# Nanobody variants against a Microbacteriaceae glutaredoxin family protein

The target is a glutaredoxin family protein from Microbacteriaceae.

Target sequence: MAGRAAGGAIRGLAYAGRMSATVLTLVGKPGCHLCDDARGVVTQVLEGLDATRAAEVTLEERSILDDPALADRFAEEIPVLLIDGRVHNYWRIDAERLRQALVER

Starting nanobody binder, numbered sequentially along the chain: QVQLVETGGGLVQPGGSLRLSCAASGFTFKFHTMGWARQVPGKGLEWVSPIASSGRTKYQSSVKGRFTISRDNAKSTVYLQMNSLKPEDTAVYYCARGGSYFFDSLDPDAGIYWGQGTQVTVSS

Predicted starting complex, target first:
């Protein structure tokens, strides 16, 4: 079955660190129409960034169904968009506000 | 739901080559960090190579210069070209989806999804 590795830790090279300068995390769940709408707005904004800026942003999509801590923190508030771990928007994403936040970094 | 399906494994002689493919679905592929990991017999799971949404790559020292990761965003597919294979490369190879913490030991399990794996055996 596809899924997370049992027991957690990935053995190997200690090249810890980020693959991009900015991480967007979109927290939601399957079957959530607001989450689908939010994903649409986020992807539209990312596709509109110039190539240099776009190369420094990655999107993480997380489900509260897969992570009890996220569920405990955000279940009543999904979708939630975080920028580098800090909440940016709840529920509906403002495309221009997101774009401005990404270009100012 | 996130699905990752690996193909291309098999039996190959030392010095040979294989190309692994990973078909992905259920997420916005082009914006995610992807990668390969492997489960070596008698050892734990270890990272092989991540590839960022930008195409930036890193390699484990034991495979650097022999393996090349690549991605095709239009096909939602990640590849691993494995050249100059050694018996030590024998493992089950897994495609993985991760974020900025793909190889961060502080929380290596957060947000990482895995495929079913494909066996690579390098033997005379």
């Amino acid at each position: 079955m596809a899924g997370r590795a049992a027991g957690g830790a990935i053995r190997g090279l200690a090249y810890a660190g980020r693959m991009s300068a900015t991480v967007l995390t979109l927290v939601g769940k399957p079957g959530c129409h607001l989450c689908d709408d939010a994903r649409g707005v986020v992807t539209q904004v990312l596709e509109g960034l110039d190539a240099t800026r776009a190369a420094e942003v990655t999107l993480e999509e997380r489900s509260i169904l897969d992570d009890p801590a996220l569920a405990d923190r955000f279940a009543e508030e999904i979708p939630v968009l975080l920028i580098d771990g800090r909440v940016h928007n709840y529920w509906r994403i403002d495309a221009e506000r997101l774009r401005q936040a990404l270009v100012e970094r | 739901q996130v699905q990752l399906v690996e193909t291309g494994g098999g039996l190959v002689q030392p010095g040979g080559s294989l190309r692994l493919s990973c078909a992905a679905s259920g997420f916005t592929f082009k914006f995610h960090t992807m990668g390969w990991a492997r489960q070596v017999p008698g050892k734990g799971l270890e990272w092989v190579s991540p590839i960022a949404s930008s195409g930036r790559t890193k390699y484990q020292s034991s495979v650097k210069g022999r393996f090349t990761i690549s991605r095709d965003n239009a096909k939602s597919t990640v590849y691993l070209q494995m050249n100059s294979l050694k018996p030590e490369d024998t493992a089950v190879y897994y495609c993985a989806r991760g974020g900025s913490y793909f190889f961060d030991s502080l929380d290596p399990d957060a947000g990482i999804y895995w495929g079913q794996g494909t066996q690579v055996t390098v033997s005379s």

All structures and effects here come from comparing computer predictions, not from measurements.

## Proline in place of Thr33

What happens to affinity when the binder has proline in place of Thr33, in CDR1?

Prediction: Affinity falls. Thr33 makes no stable target contact, and the proline variant cannot be reliably placed on the target. Proline may restrict the loop's backbone unfavorably. The starting design remains the template, the best design so far and the basis for the next comparison.

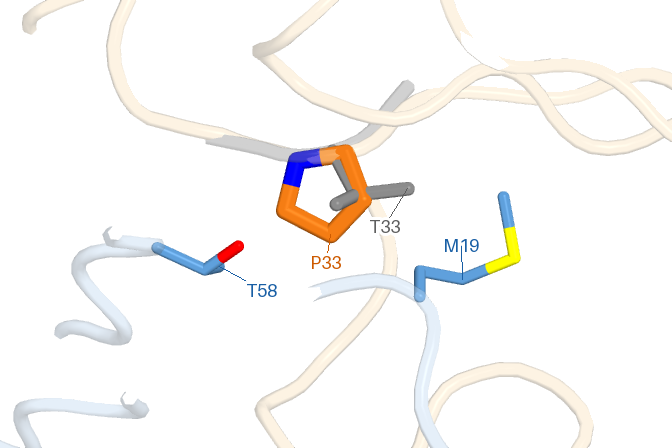
Proline (orange) in place of Thr33 (gray), with target Met19 and Thr58 (blue). Here and below, any dashes link polar atoms that lie close in one sampled model; only those that persist from model to model count as bonds in the text.

## Tyrosine in place of Asp109

Weaker or stronger: the binder with tyrosine in place of Asp109, in CDR3?

Prediction: Weaker. Asp109 has no consistent target partner, and the variant has no dependable binding position, so contacts do not explain the loss.

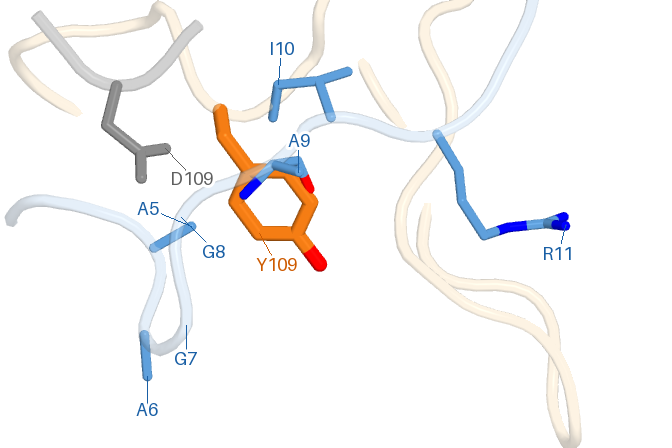
Tyrosine in place of Asp109, overlaid on the template's pose, with target Ala5 through Arg11.

## Leucine in place of Thr33

True or false: leucine in place of Thr33 would boost the binder's affinity.

Prediction: True, affinity goes up. Where threonine had no lasting contact, leucine rests against target Met19, a plausible hydrophobic match. The binder also shifts, and its His32 gains a hydrogen bond to target Glu61. This variant becomes the template.

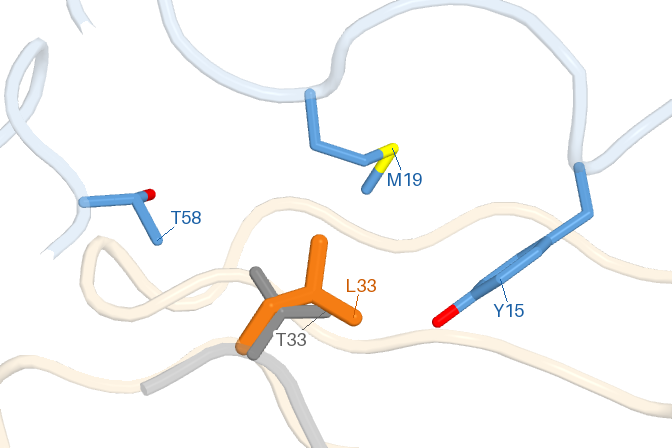
Leucine in place of Thr33, with target Tyr15, Met19 and Thr58.

## Asparagine in place of Ala52

Does the binder attach better with asparagine in place of Ala52, in CDR2?

Prediction: No, it attaches less well. Asparagine keeps alanine's contact with target Met19 and adds hydrogen bonds to that residue's backbone and to target Ser20. Binder Ser100 also gains hydrogen bonds to target Glu60. Burying a polar amide beside methionine may cost more than these bonds repay.

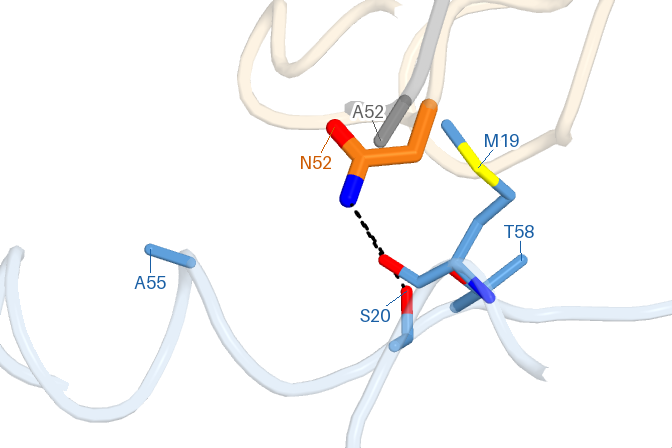
Asparagine in place of Ala52, with target Met19, Ser20, Ala55 and Thr58.

## Glutamate in place of Phe31, tyrosine in place of His32

What is the likely effect of glutamate in place of Phe31 together with tyrosine in place of His32, both in CDR1?

Prediction: Likely a large loss in binding. In the template, Phe31 lies against target Thr43, Leu46, Glu47 and Leu59, while His32 touches and hydrogen-bonds to target Leu59 and Glu61. The variant yields no trustworthy complex. A charge may suit that partly hydrophobic patch poorly, but this pair alone cannot assign blame.

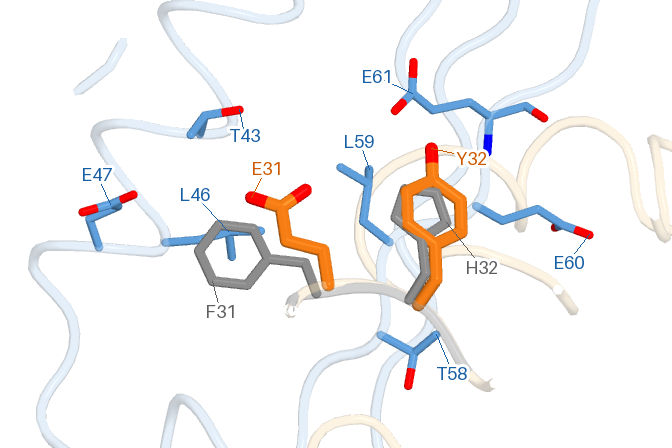
Glutamate and tyrosine in place of Phe31 and His32, overlaid on the template's pose, with target Leu46, Glu47, Leu59 and Glu61.

## Leucine in place of His32

Is binding better with leucine in place of the binder's His32, or not?

Prediction: It is far worse. Histidine hydrogen-bonds to target Glu61 and the backbone of target Leu59. Leucine's side chain can do neither, which may be why no reliable binding position emerges.

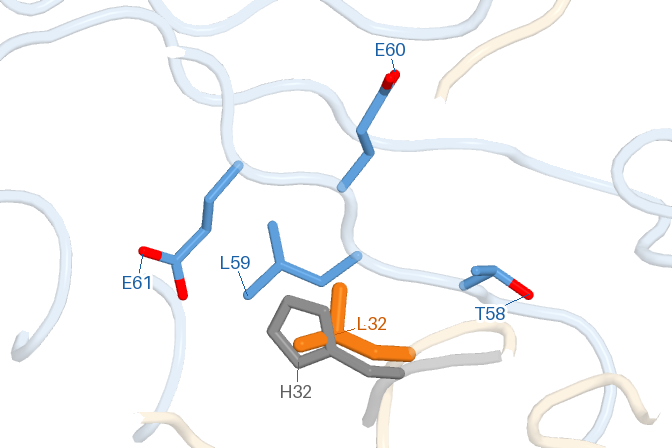
Leucine in place of His32, with target Thr58 through Glu61.

## Histidine in place of Phe31, asparagine in place of Tyr101

What happens to affinity with histidine in place of Phe31, in CDR1, and asparagine in place of Tyr101, in CDR3?

Prediction: Affinity falls sharply. Phe31 covers the patch around target Leu46, and Tyr101 leans on target Arg18 and Val23. With both replaced, the binder's placement is uncertain. Smaller, more polar side chains probably sacrifice packing, though their separate effects are unknown.

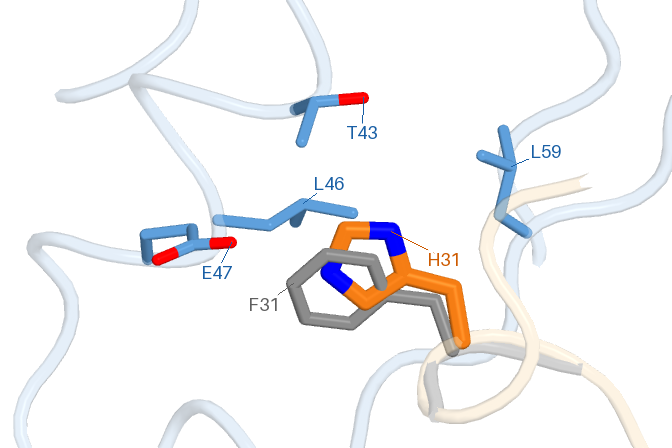
Histidine in place of Phe31, overlaid on the template's pose, with target Thr43, Leu46, Glu47 and Leu59.

## Tyrosine in place of His32

Weaker or stronger: the binder with tyrosine in place of His32 as its only new replacement?

Prediction: Much stronger. Tyrosine gives up histidine's bond to the target's Leu59 backbone, but still sits against Leu59 and Glu61 and hydrogen-bonds to Glu61. Elsewhere, binder Trp47 meets target Ala14, and binder Ser105 hydrogen-bonds to target Asp67.

A ring bearing a hydrogen-bond donor seems to suit this site, and the larger one may fit better. The result also implicates glutamate at position 31 in the earlier paired loss. The template now carries Tyr32 and Leu33.

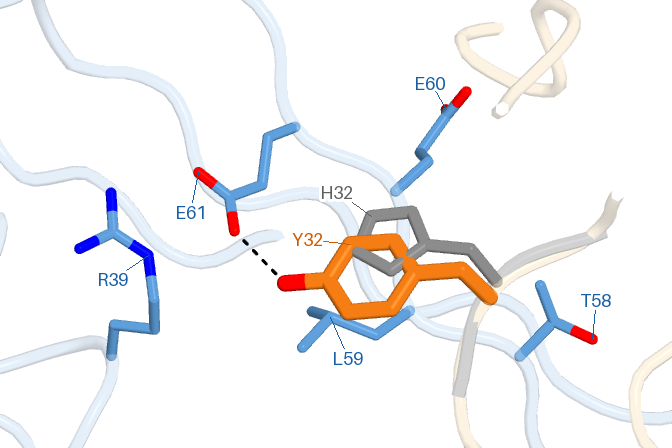
Tyrosine in place of His32, with target Arg39 and Thr58 through Glu61.

## Arginine in place of Ser53

True or false: arginine in place of Ser53, in CDR2, would raise affinity.

Prediction: False; affinity goes down. Serine hydrogen-bonds to the backbone of target Val57. Arginine instead bonds to the target's Ala54 backbone and lies along Ala54 and Ala55. Binder Leu33 and Pro50 lose target Tyr15, and binder Trp47 trades target Ala14 for Gly12, suggesting that the long side chain disturbs packing elsewhere.

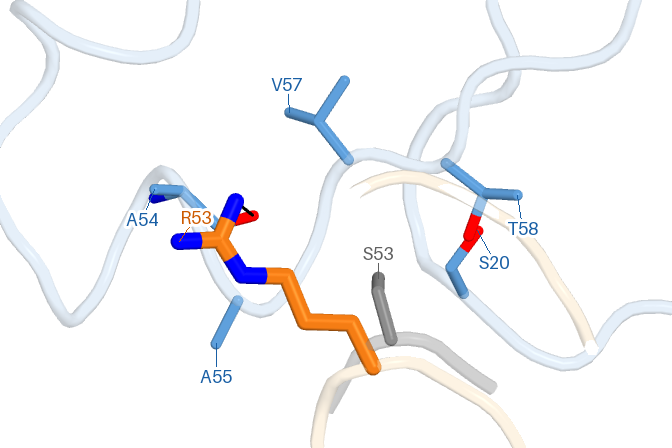
Arginine in place of Ser53, with target Ala54, Ala55 and Val57.

## Methionine in place of Ile112

Does the binder hold the target better with methionine in place of Ile112, in CDR3?

Prediction: No, it holds less well. Isoleucine only grazes target Arg4, Ala5 and Ile10. Methionine settles against Ile10, and binder Leu106 reaches target Leu70. Losses may outweigh these gains: binder Trp47 leaves target Ala14, and hydrogen bonds from binder Gly98 to target Tyr15 and binder Ser105 to target Asp67 disappear.

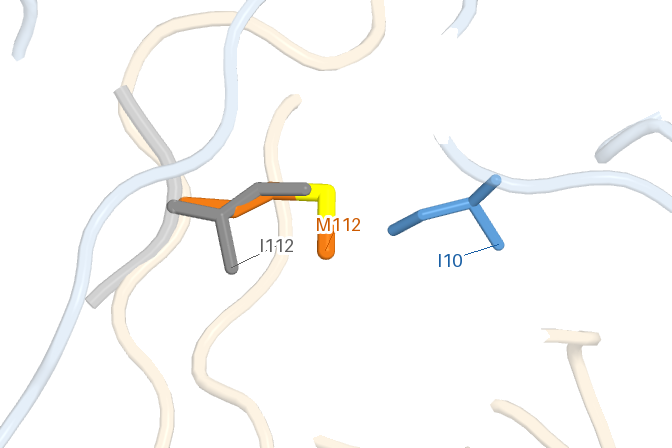
Methionine in place of Ile112, with target Ile10.

## Valine in place of Leu33, histidine in place of Ser54

What is the likely effect of valine in place of Leu33, in CDR1, plus histidine in place of Ser54, in CDR2?

Prediction: Likely a steep drop in binding. Valine touches target Thr58 instead of Tyr15 and Met19, and binder Pro50 and Gly98 also lose Tyr15. Histidine retains serine's contact with target Ala55, bonds to its backbone and reaches target Ser20. Valine may be too short, but neither replacement is tested alone.

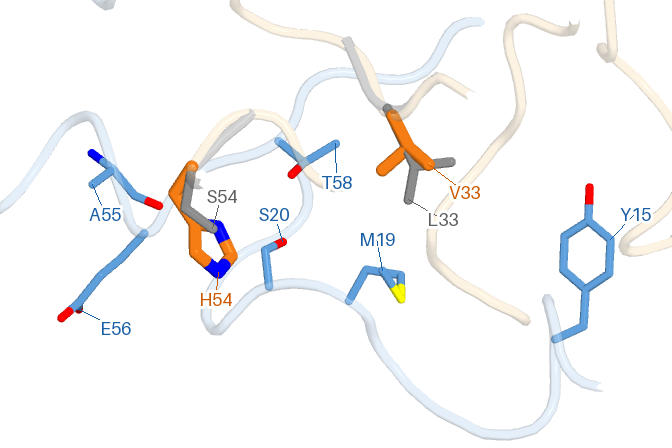
Valine and histidine in place of Leu33 and Ser54, with target Tyr15, Met19, Ala55 and Thr58.

## Asparagine in place of Leu33, phenylalanine in place of Arg56

Is binding better with asparagine in place of Leu33, in CDR1, and phenylalanine in place of Arg56, in CDR2?

Prediction: No, it is much worse. Leu33 nestles against target Tyr15 and Met19. Arg56 touches Met19, bonds to its backbone and forms a salt bridge with target Glu56. The variant finds no convincing position, perhaps through lost hydrophobic packing, lost polar bonds or both.

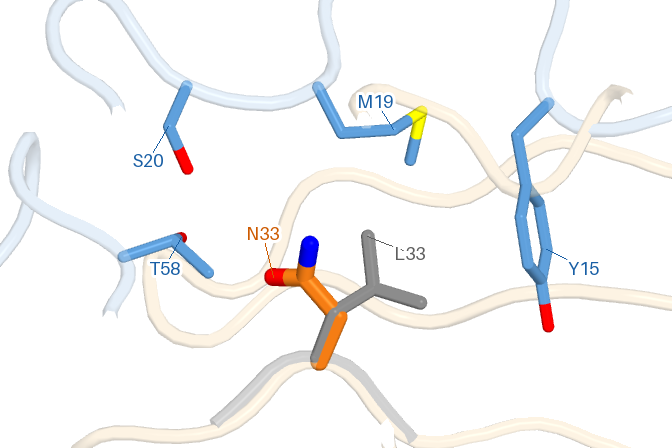
Asparagine in place of Leu33, overlaid on the template's pose, with target Tyr15 and Met19.

## Threonine in place of Ser100

What happens to affinity with threonine in place of Ser100, in CDR3?

Prediction: Affinity holds roughly steady. Serine brushes target Tyr15, Glu60 and Arg62, whereas threonine rests on target Ala16. Binder Trp47 loses target Ala14 and binder Gly98 loses its bond to target Tyr15, possibly cancelling the gain. The template keeps serine.

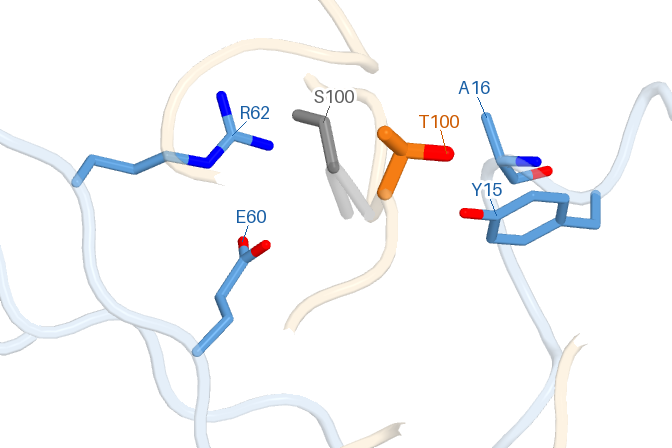
Threonine in place of Ser100, with target Tyr15, Ala16, Glu60 and Arg62.

## Glycine in place of Phe31

Weaker or stronger: the binder with glycine in place of Phe31?

Prediction: Far weaker. Phenylalanine presses on the target helix at Thr43, Leu46 and Glu47, while its backbone pairs with that of target Leu59. With glycine, no reliable complex emerges. The ring appears to be an anchor, consistent with both earlier variants that replace it.

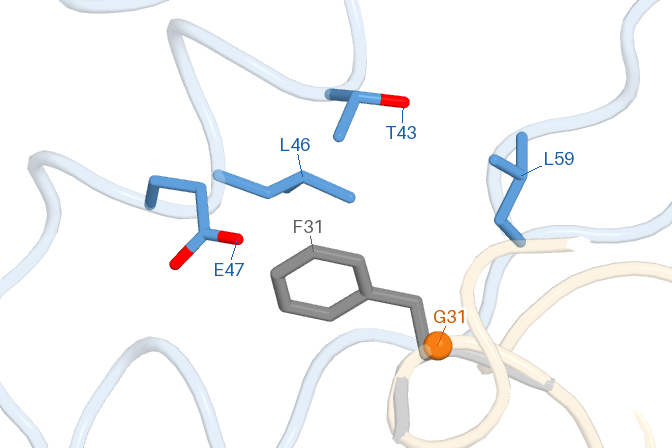
Glycine in place of Phe31, overlaid on the template's pose, with target Thr43, Leu46, Glu47 and Leu59.

## Lysine in place of Arg56

True or false: lysine in place of Arg56 would boost the binder's affinity.

Prediction: False; affinity stays about level. Lysine still touches target Met19 but bonds to the backbone of target Arg18 instead. The salt bridge to target Glu56 goes, as does binder Trp47's contact with target Ala14, so neither seems essential. The template keeps arginine.

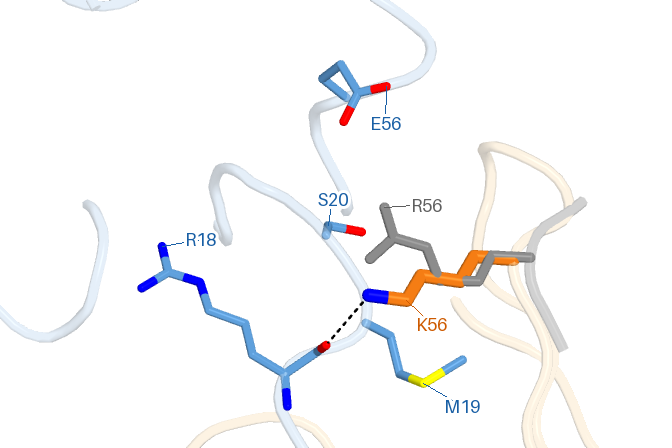
Lysine in place of Arg56, with target Arg18, Met19, Ser20 and Glu56.

## Glutamate in place of Asp107

Does the binder attach better with glutamate in place of Asp107, in CDR3?

Prediction: No, about as before. Aspartate skims target Arg62, and the longer glutamate only skims target Arg62, Asp66 and Pro68. Binder Leu45 gains contact with target Met1, and binder Ser54 a backbone bond with target Ala55, without evident benefit. The template is unchanged.

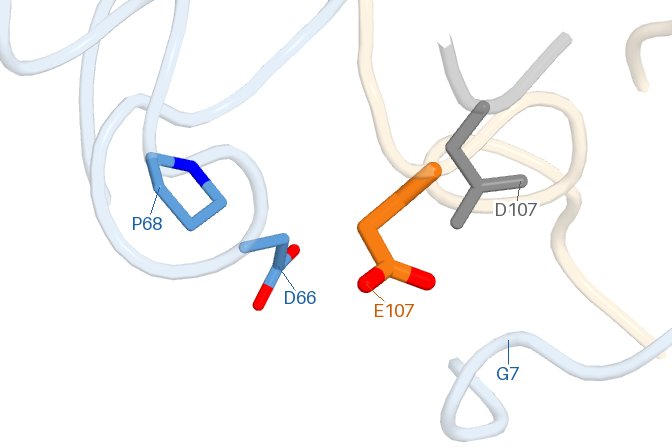
Glutamate in place of Asp107, with target Gly7, Asp66 and Pro68.

## Valine in place of Ser53, glycine in place of Ser105

What is the likely effect of valine in place of Ser53, in CDR2, with glycine in place of Ser105, in CDR3?

Prediction: Likely a gain in binding. Valine exchanges serine's bond to the target's Val57 backbone for packing against Ala55 and Thr58. Glycine forfeits the bond to target Asp67 and lightly touches Ala69 and Arg73. Binder Phe103 gains target Val23, while binder Trp47 loses target Ala14. Compact valine may fit where arginine does not, though either replacement could drive the gain. Both are kept.

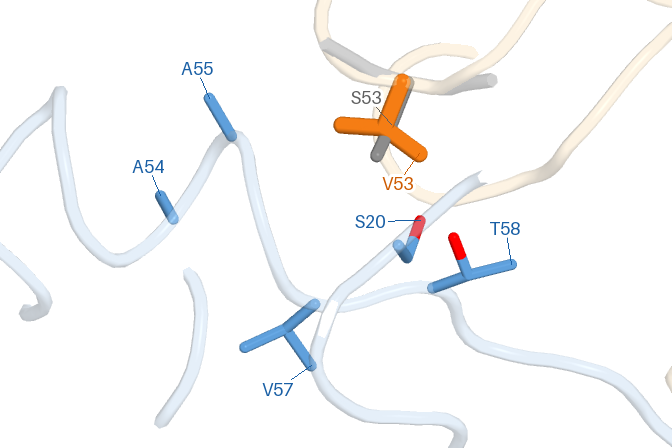
Valine in place of Ser53, with target Ala55, Val57 and Thr58.

## What this target wants from a binder

The best design carries Tyr32, Leu33, Val53 and Gly105, and is predicted to bind far better than the start.

Final sequence: QVQLVETGGGLVQPGGSLRLSCAASGFTFKFYLMGWARQVPGKGLEWVSPIAVSGRTKYQSSVKGRFTISRDNAKSTVYLQMNSLKPEDTAVYYCARGGSYFFDGLDPDAGIYWGQGTQVTVSS

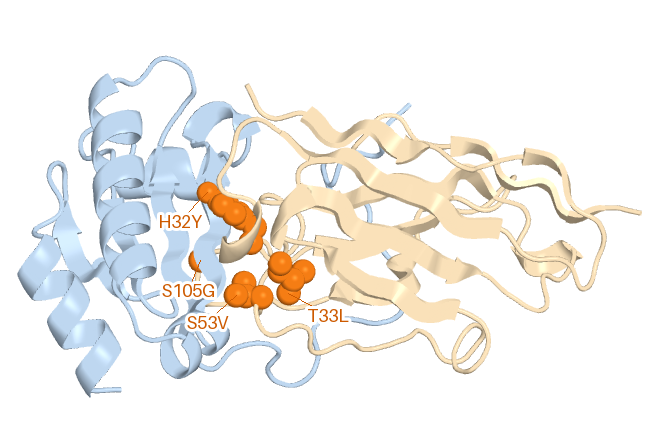
The final complex, with the target pale blue, the binder pale orange and side chains that differ from the start as orange spheres.

The predictions favor an interface anchored by CDR1: phenylalanine at 31 against the target's Leu46 helix, an aromatic hydrogen-bond donor at 32 facing target Glu61, and leucine at 33 on target Met19. In CDR2 they favor small alanine at 52 and accept arginine or lysine at 56. Valine at 53 is favored together with glycine at 105. In the confidently modelled final complex, binder Tyr101 and Phe103 add aromatic packing, and framework residues Leu45 to Trp47 hold the target loop around Arg11.

The predictions argue against removing the binder's rings at 31 or 32, and against proline at 33, asparagine at 52, arginine at 53, tyrosine at 109 and methionine at 112. Extra local contacts do not ensure better predicted binding, especially when others are lost across the interface.